Interviewer: A tryptophan sits on a strand at this site, with a helix bearing a phenylalanine nearby. The target is a DUF5615 family PIN-like protein from an Anaerolineae bacterium, possibly a single domain of it.

Its sequence is: MNREPPRLILDEHIWRGLVKIFSVEGYDVVHIVDLGGRGMSDSEVMALAEQENRVVLTFNSRDYVPLAIGWFEQAREHPGVLLSPELSRGELQRRIRVFLENTAADDMCNQIRWLSDFTTG

The starting design, an 84-residue minibinder, is: QMSLEELAEALVELVRKALESGKLGKDEKARLQGFYNRPLKRDTDDPEEKKARIEIMKAVLESLKKRDPEAYESLAKKVEELEQ

Computed backbone of the complex, before any changes:
């Protein structure tokens, strides 16, 4: 059982500054562009996330929910998908911090979660 | 007519019963644990999140069809009505 915080991969449209912010705090966060993944399809991002054991953080629930359902239907495991509306940089940072502080990597296995679940209020 | 929140709570209860039954295989447990272990929070007004939660509910409900076809039929109809 992995009690460490989730490792994240941020999709193309998420502010890259979050990588440094959370890395300084000791978390393992990468951005898809920094892995050479600009232009990857969402299916390819999911497969990379599986390979690297990282939770995908994305604004694109429209595409990722059907992908994750497809994986569920095939009984294919994944490290998790974290969905968010587009938020200000500050609010995004605050919610991601709550998520990382309160979630173990094993808690995200096969899960679809929303950043709306990780507010202080 | 059941709200989205009430349907989510009913489905969580069915999933909890299935997980507690001791009758699920390893693959069945993995499928169920991944998609529906929390009720819908009351405070979501985001139409895209609502639509996504309905799609997830339908997928989870379909996976339970063989185990409890009566509950499946009842909840499936109500999920369909909610989409209206």
């Amino acid at each position: 059982m992995n009690r460490e915080p989730p490792r994240l991969i941020l999709d193309e449209h998420i502010w890259r500054g979050l990588v440094k912010i959370f890395s300084v705090e000791g978390y393992d966060v990468v951005h898809i562009v920094d892995l050479g993944g600009r232009g990857m399809s969402d299916s390819e991002v999911m497969a990379l996330a599986e390979q690297e054991n990282r939770v995908v953080l994305t604004f694109n629930s429209r595409d990722y929910v059907p992908l994750a359902i497809g994986w569920f239907e095939q009984a294919r495991e994944h490290p998790g998908v974290l969905l968010s509306p587009e938020l200000s940089r500050g609010e995004l940072q605050r919610r991601i911090r709550v998520f990382l502080e309160n979630t173990a990597a094993d808690d995200m296995c096969n899960q679809i979660r929303w950043l709306s679940d990780f507010t202080t209020g | 007519q059941m709200s989205l929140e009430e349907l989510a709570e009913a489905l969580v209860e069915l999933v909890r019963k299935a997980l507690e039954s001791g009758k699920l295989g390893k693959d069945e447990k993995a499928r169920l644990q991944g998609f529906y272990n929390r009720p819908l929070k009351r405070d979501t007004d985001d139409p895209e999140e609502k639509k996504a939660r309905i799609e997830i509910m339908k997928a989870v409900l379909e996976s339970l069809k063989k185990r409890d076809p009566e509950a499946y039929e009842s909840l499936a109809k109500k999920v369909e009505e909610l989409e209206q």

How do they fit together?

Designer: All structures and binding changes here are a model's predictions, not observations. The binder's second and third helices face a largely hydrophobic patch, formed by the target's helical Val65, Ile69 and Phe72 and its strand residues Ile112 and Trp114. Charged target residues, including Arg62, Arg113 and Asp117, border it.

Interviewer: Take Phe35Leu, in the binder's second helix. What happens?

Designer: Computed binding goes down sharply. Phe35 rests against the target's Ala68, Ile69, Phe72 and Ile112, and with leucine the model cannot place the binder reliably. The smaller, branched side chain probably fails to span the gap between the target's helix and strand.

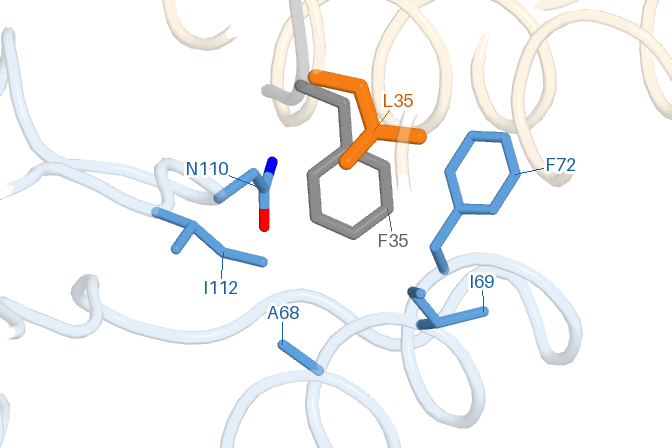
Phe35Leu near the target's Ile69, Phe72 and Ile112, with the old side chain gray, the new one orange and target residues blue. Only one of the repeated predictions is pictured each time, with dashes for its possible hydrogen bonds; only those that persist from model to model count as bonds in the text.

Interviewer: What about Arg31Leu, Gln33Ser, Phe35Asp and Arg38Glu together?

Designer: Computed binding falls steeply, leaving no trustworthy pose. Originally, binder Arg31 lies against the target's Phe72 and Ala75, the backbone of Gln33 hydrogen-bonds to target Gln111, and Arg38 sits near the like-charged target Arg113. Putting aspartate in Phe35's hydrophobic surroundings is a plausible culprit, but this variant cannot separate the changes.

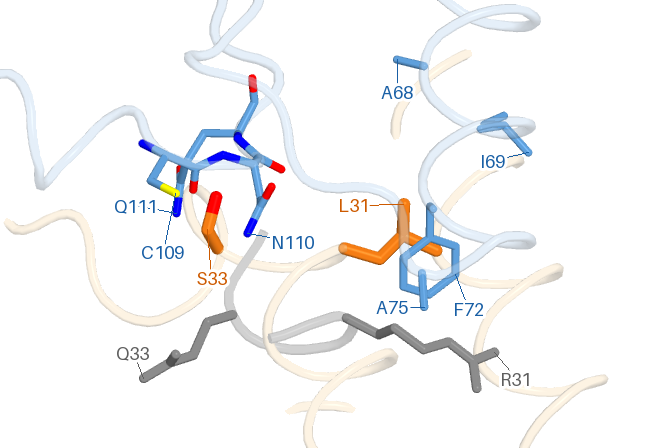
Arg31Leu and Gln33Ser, laid onto the earlier pose, near the target's Phe72, Ala75 and Gln111.

Interviewer: And Arg53Phe, in the third helix?

Designer: It sends computed binding far down. Binder Arg53 lies along the target's Trp114 and forms a salt bridge with Asp117. The variant has no dependable pose, so I can only infer that a rigid ring substitutes poorly for a long, flexible, positive side chain.

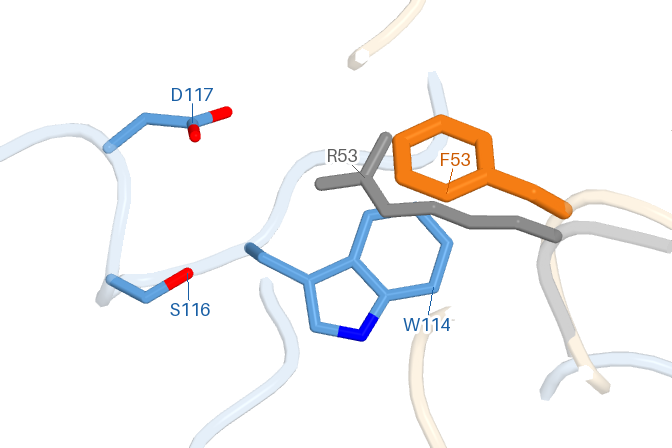
Arg53Phe beside the target's Trp114, Ser116 and Asp117.

Interviewer: How does Ile56Leu fare in that same helix?

Designer: Computed binding goes down. Binder Ile56 nestles among the target's Val65, Ile69, Ile112 and Trp114. Leucine keeps the others but loses Val65, and the binder's backbone hydrogen bond from Gln33 to target Gln111 disappears. The side chains are equal in size, so the branching pattern seems to matter.

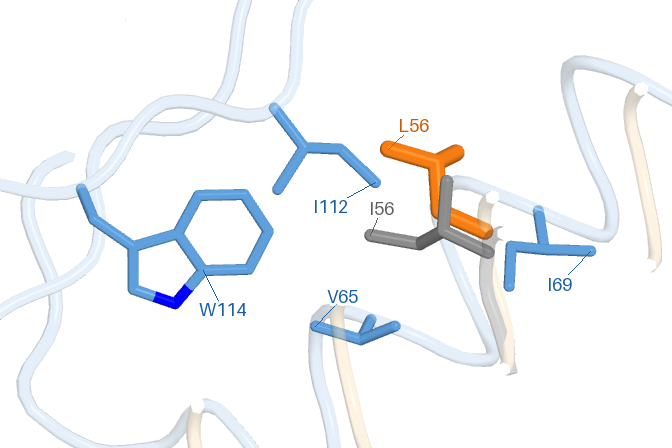
Ile56Leu among the target's Val65, Ile69, Ile112 and Trp114.

Interviewer: What does Phe35Met do?

Designer: It lowers computed binding, though less than leucine does. Methionine still meets the target's Phe72 and Ile112 but lets go of Ala68 and Ile69. Binder Gly34, Arg38 and Arg42 gain contacts along the target's strand, while Arg53 loses its salt bridge and Ile56 leaves target Trp114. A flexible chain apparently replaces the ring only in part.

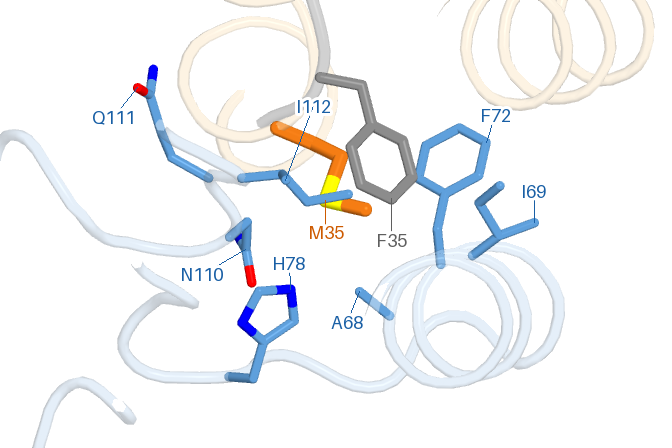
Phe35Met near the target's Ala68, Ile69, Phe72 and Ile112.

Interviewer: What about Glu49Leu, in the third helix?

Designer: The result is a large drop in computed binding, with no reliable placement. Binder Glu49 leans on the target's Trp114 and hydrogen-bonds to Ser116. Leucine offers hydrophobic surface but no hydrogen bond, which suggests this edge suits a polar tip.

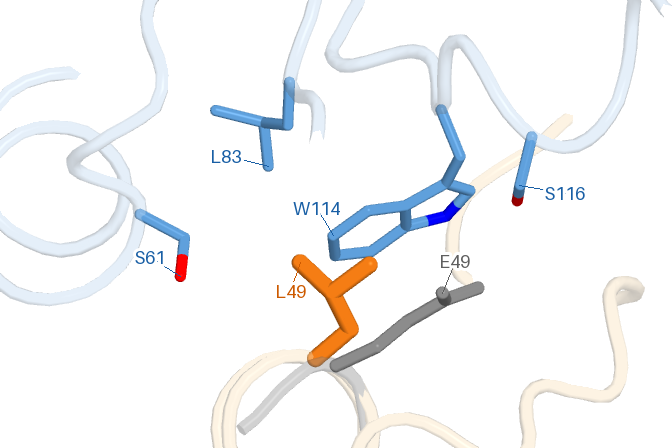
Glu49Leu near the target's Trp114 and Ser116.

Interviewer: Suppose Leu32Met, Lys41Glu, Arg53Gln and Ala59Glu come together.

Designer: Computed binding goes down heavily, and the pose becomes uncertain. Binder Leu32 only grazes target Phe72. The other changes remove positive charges near the target's Asp117, put a negative one there, and introduce another acid against its Ile69 and Phe72. Any of these could contribute.

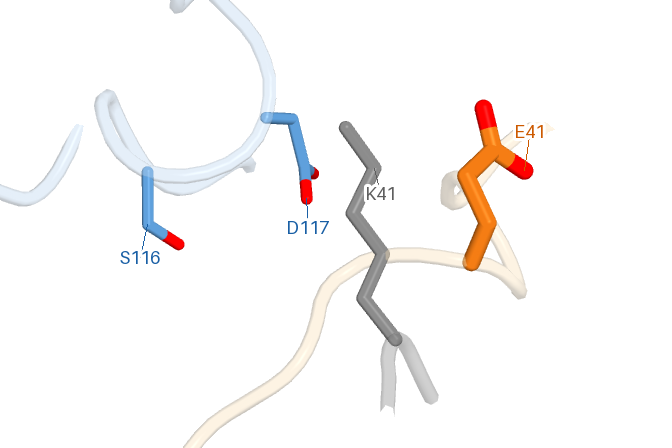
Lys41Glu, laid onto the earlier pose, near the target's Ser116 and Asp117.

Interviewer: And Ala59Tyr by itself?

Designer: Here computed binding plunges. Binder Ala59, in the third helix, fits against the target's Ile69 and Phe72. With tyrosine the model finds no convincing arrangement, probably because a space suited to a methyl group cannot take a ring.

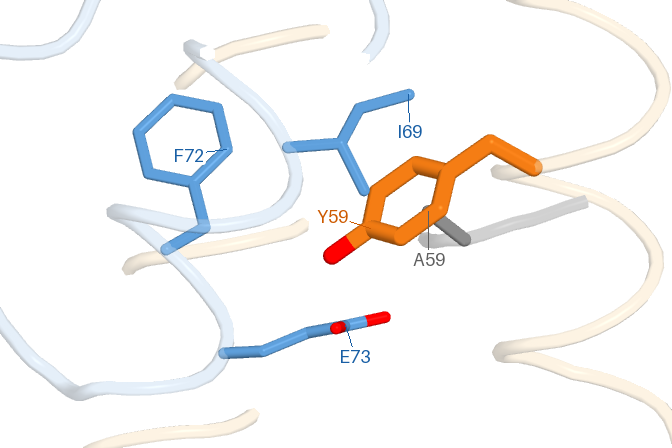
Ala59Tyr beside the target's Ile69, Phe72 and Glu73.

Interviewer: What comes of Asn37Leu, Asp46Gly, Arg53Asp and Ser63Leu?

Designer: A steep fall in computed binding, without a settled pose. In the starting binder, Asn37 brushes target Gln111, Asp46 has no lasting contact, and Ser63 meets target Phe72. Aspartate at 53 could repel the target's Asp117, although its effect is not isolated. The starting design remains the running best.

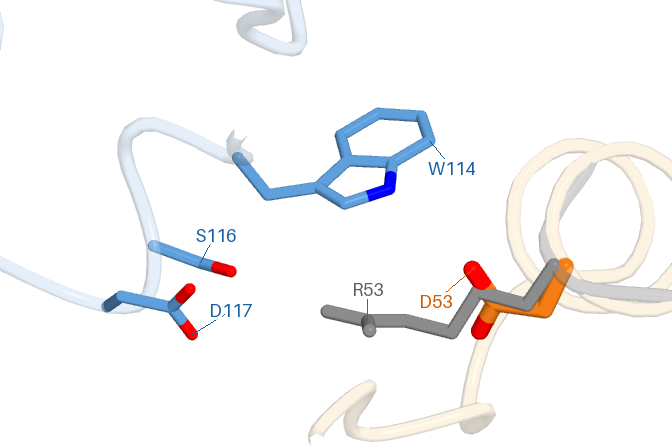
Arg53Asp near the target's Trp114, Ser116 and Asp117.

Interviewer: How about Ala52Gly, in the third helix?

Designer: Computed binding goes up, and this variant becomes the running best. Binder Ala52 presses on the target's Val65, whereas glycine only skims Val65 and Trp114. Removing the methyl might let the helix settle more comfortably, but glycine usually destabilizes helices, and the contacts do not explain the gain.

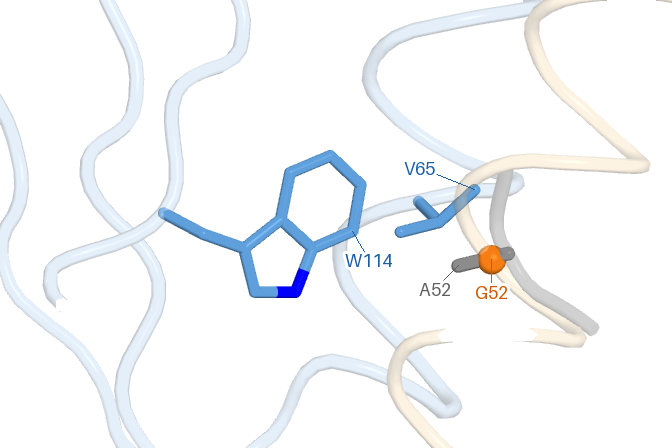
Ala52Gly near the target's Val65 and Trp114.

Interviewer: With Gly52 in place, what does Arg53Phe do?

Designer: Computed binding again drops far. The binder gives up the arginine that meets the target's Trp114 and Asp117, and no credible pose emerges. Trimming the neighboring side chain does not appear to make the ring acceptable.

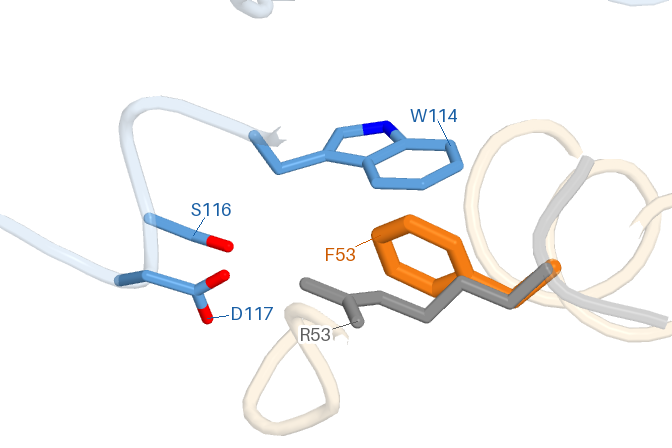
Arg53Phe, laid onto the earlier pose, beside the target's Trp114 and Asp117.

Interviewer: And Ala76Ser, in the binder's fourth helix?

Designer: Computed binding stays about level. Neither side chain makes steady contact with the target, so the added hydroxyl has no evident partner there. The change is not kept.

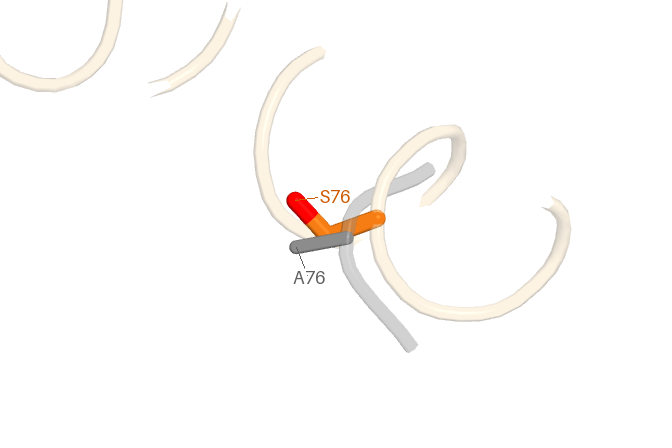
Ala76Ser, with no target residue close enough to draw.

Interviewer: What about Glu9Lys, Val12Lys, Gly34Ser and Arg38Gln together?

Designer: They raise computed binding, and all carry forward in the new running best. The lysines, in the binder's first helix, make no steady target contact. Gly34 in the second helix only grazes the target's Asn110 and Gln111, while Ser34 rests against and hydrogen-bonds to Asn110 and makes a backbone hydrogen bond to Gln111. In the loop, neutral Gln38 lightly touches target Gln111 and Ile112, replacing a positive charge beside target Arg113.

Elsewhere, binder Asp27, Pro39 and Lys41 gain contacts with the target's Ala75, Arg113 and Asp117, respectively, while Arg53 loses its salt bridge. Added hydrogen bonding and less repulsion could explain the rise, but no single change can take the credit.

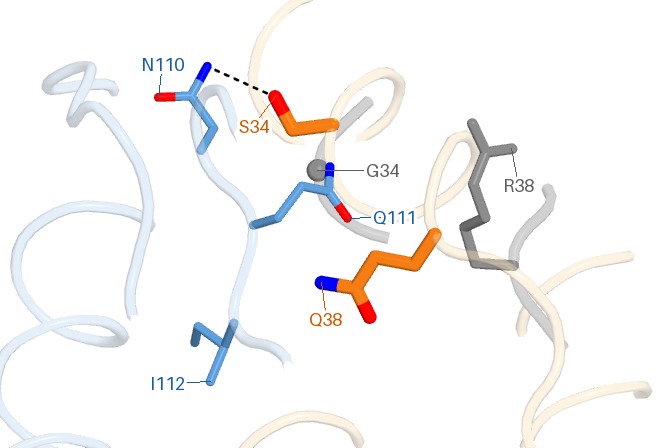
Arg38Gln and Gly34Ser near the target's Asn110, Gln111 and Ile112, with the old binder laid onto the new pose.

Interviewer: What happens with Asn37Ala, Gln38Asp, Asp46Ser and Glu49Met?

Designer: Computed binding goes down a long way, and the placement is unreliable. Binder Asn37, Gln38 and Asp46 have only glancing contacts beforehand, while Glu49 engages the target's Trp114 and Ser116. Losing its polar tip echoes Glu49Leu, though the other changes may share the blame.

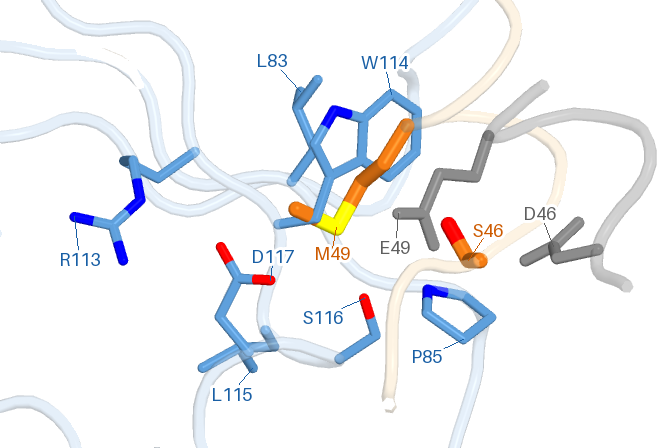
Glu49Met and Asp46Ser, laid onto the earlier pose, near the target's Pro85, Trp114 and Ser116.

Interviewer: And Glu48Asp, in the third helix?

Designer: There is little movement in computed binding. Binder Glu48 now only brushes the target's Ser61 and Arg62. Aspartate forms a salt bridge with Arg62, while binder Ser63 loses touch with target Phe72. A salt bridge at the rim may add little because water competes for both charges. Glu48 stays.

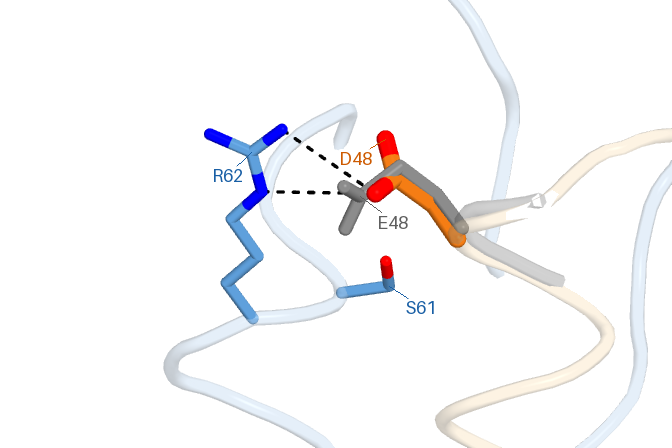
Glu48Asp beside the target's Ser61 and Arg62.

Interviewer: How does Ala30Phe fare, in the second helix?

Designer: Computed binding climbs, making this the running best. Alanine has no steady contact, but phenylalanine reaches the target's loop residues Ala75, Arg76, Glu77 and Asn110. Binder Arg31 trades its contact with target Ala75 for a hydrogen bond to the backbone of target Glu73, and Ser63 leaves target Phe72. The ring probably helps by covering unused surface, since even polar residues offer carbon atoms to lie against.

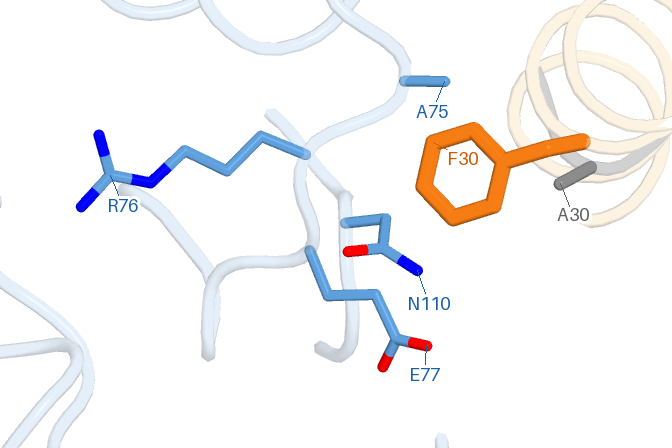
Ala30Phe beside the target's Ala75, Arg76, Glu77 and Asn110.

Interviewer: What about Val79Ile, in the fourth helix?

Designer: It leaves computed binding essentially unchanged. Neither residue has a lasting contact with the target, so the extra carbon adds nothing evident to the interface. The binder keeps Val79.

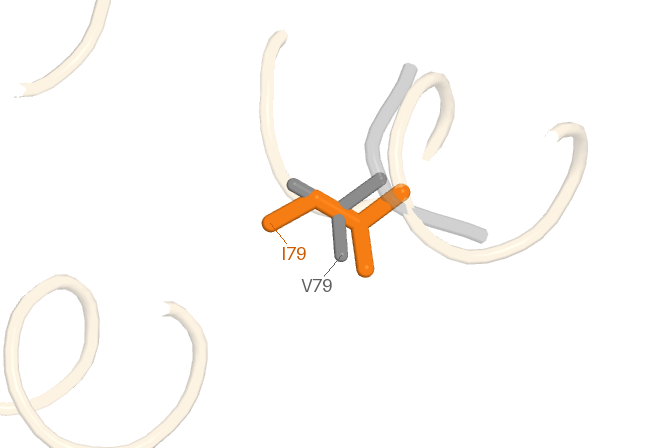
Val79Ile, with no target residue near enough to show.

Interviewer: And Ser34Thr, Asp46Glu, Gly52Ser and Glu55Ala together?

Designer: Computed binding holds about steady, so none is kept. Binder Thr34 retains the backbone hydrogen bond to target Gln111 and adds contact with Phe72 and Asn110. Glu46 loses a faint contact with target Pro85, Ser52 skims the hydrophobic patch, and Ala55 settles against target Ile69, which glutamate only brushes.

Binder Phe30 and Ile56 also reach target Phe72, and Gln38 switches its hydrogen bond from the target's Ile112 backbone to Gln111. However, binder Glu49 loses its bond to target Ser116, and Arg53 leaves target Trp114. The gains and losses may cancel.

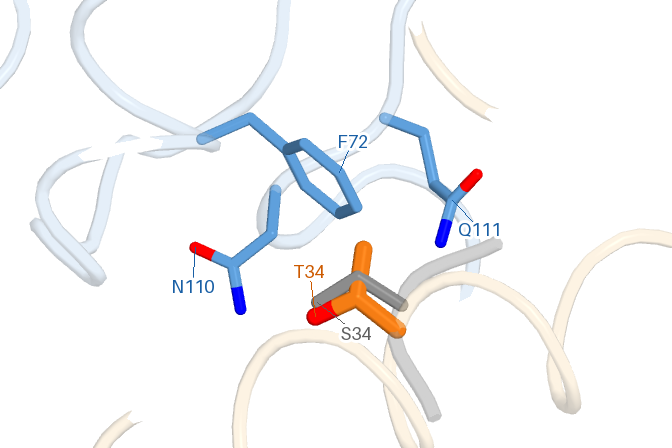
Ser34Thr near the target's Phe72, Asn110 and Gln111.

Interviewer: Which design comes out best overall?

Designer: The one combining Ala52Gly, Glu9Lys, Val12Lys, Gly34Ser, Arg38Gln and Ala30Phe. Its computed binding is far above the start, and its interface is predicted with confidence.

Its sequence is: QMSLEELAKALKELVRKALESGKLGKDEKFRLQSFYNQPLKRDTDDPEEKKGRIEIMKAVLESLKKRDPEAYESLAKKVEELEQ

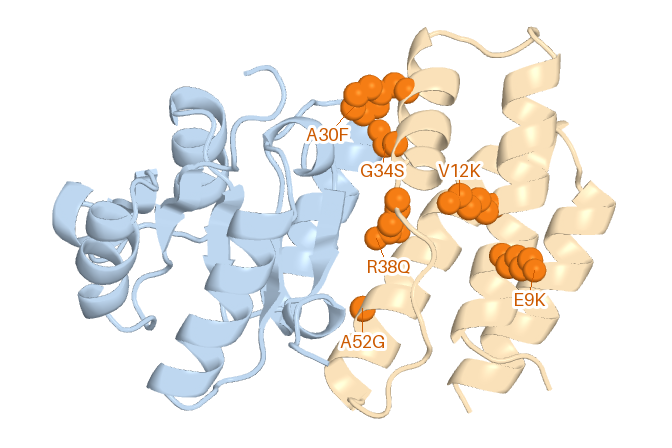
The whole final complex, with the target pale blue, the binder pale orange and side chains that differ from the start as orange spheres.

Interviewer: What does this target want from a binder?

Designer: The predictions favor a closely fitted hydrophobic center. That means isoleucine at binder position 56, among the target's Val65, Ile69, Ile112 and Trp114, with a small Ala59 and Val60 against target Phe72. Position 52 does better with glycine than alanine. Phenylalanine at 35 beats the replacements tried, although it is not among the final model's main contacts. Another phenylalanine at 30 extends the interface onto the target's loops, beside binder Arg31 and its hydrogen bond to the target's backbone.

Around the target's Trp114, Ser116 and Asp117, the predictions favor long side chains with charged tips: binder Glu49, Arg53 and Lys41, with the lysine supplying the final salt bridge. Binder Ser34 and Gln38 hydrogen-bond along the target's strand, though their benefit appears only as part of a group.

The changes to avoid, by these predictions, are a bulky ring at 53 or 59, leucine at 49 or 56, and loss of the ring at 35. Acids facing the target's Asp117 or its hydrophobic patch also look unfavorable, but that evidence comes only from combined changes.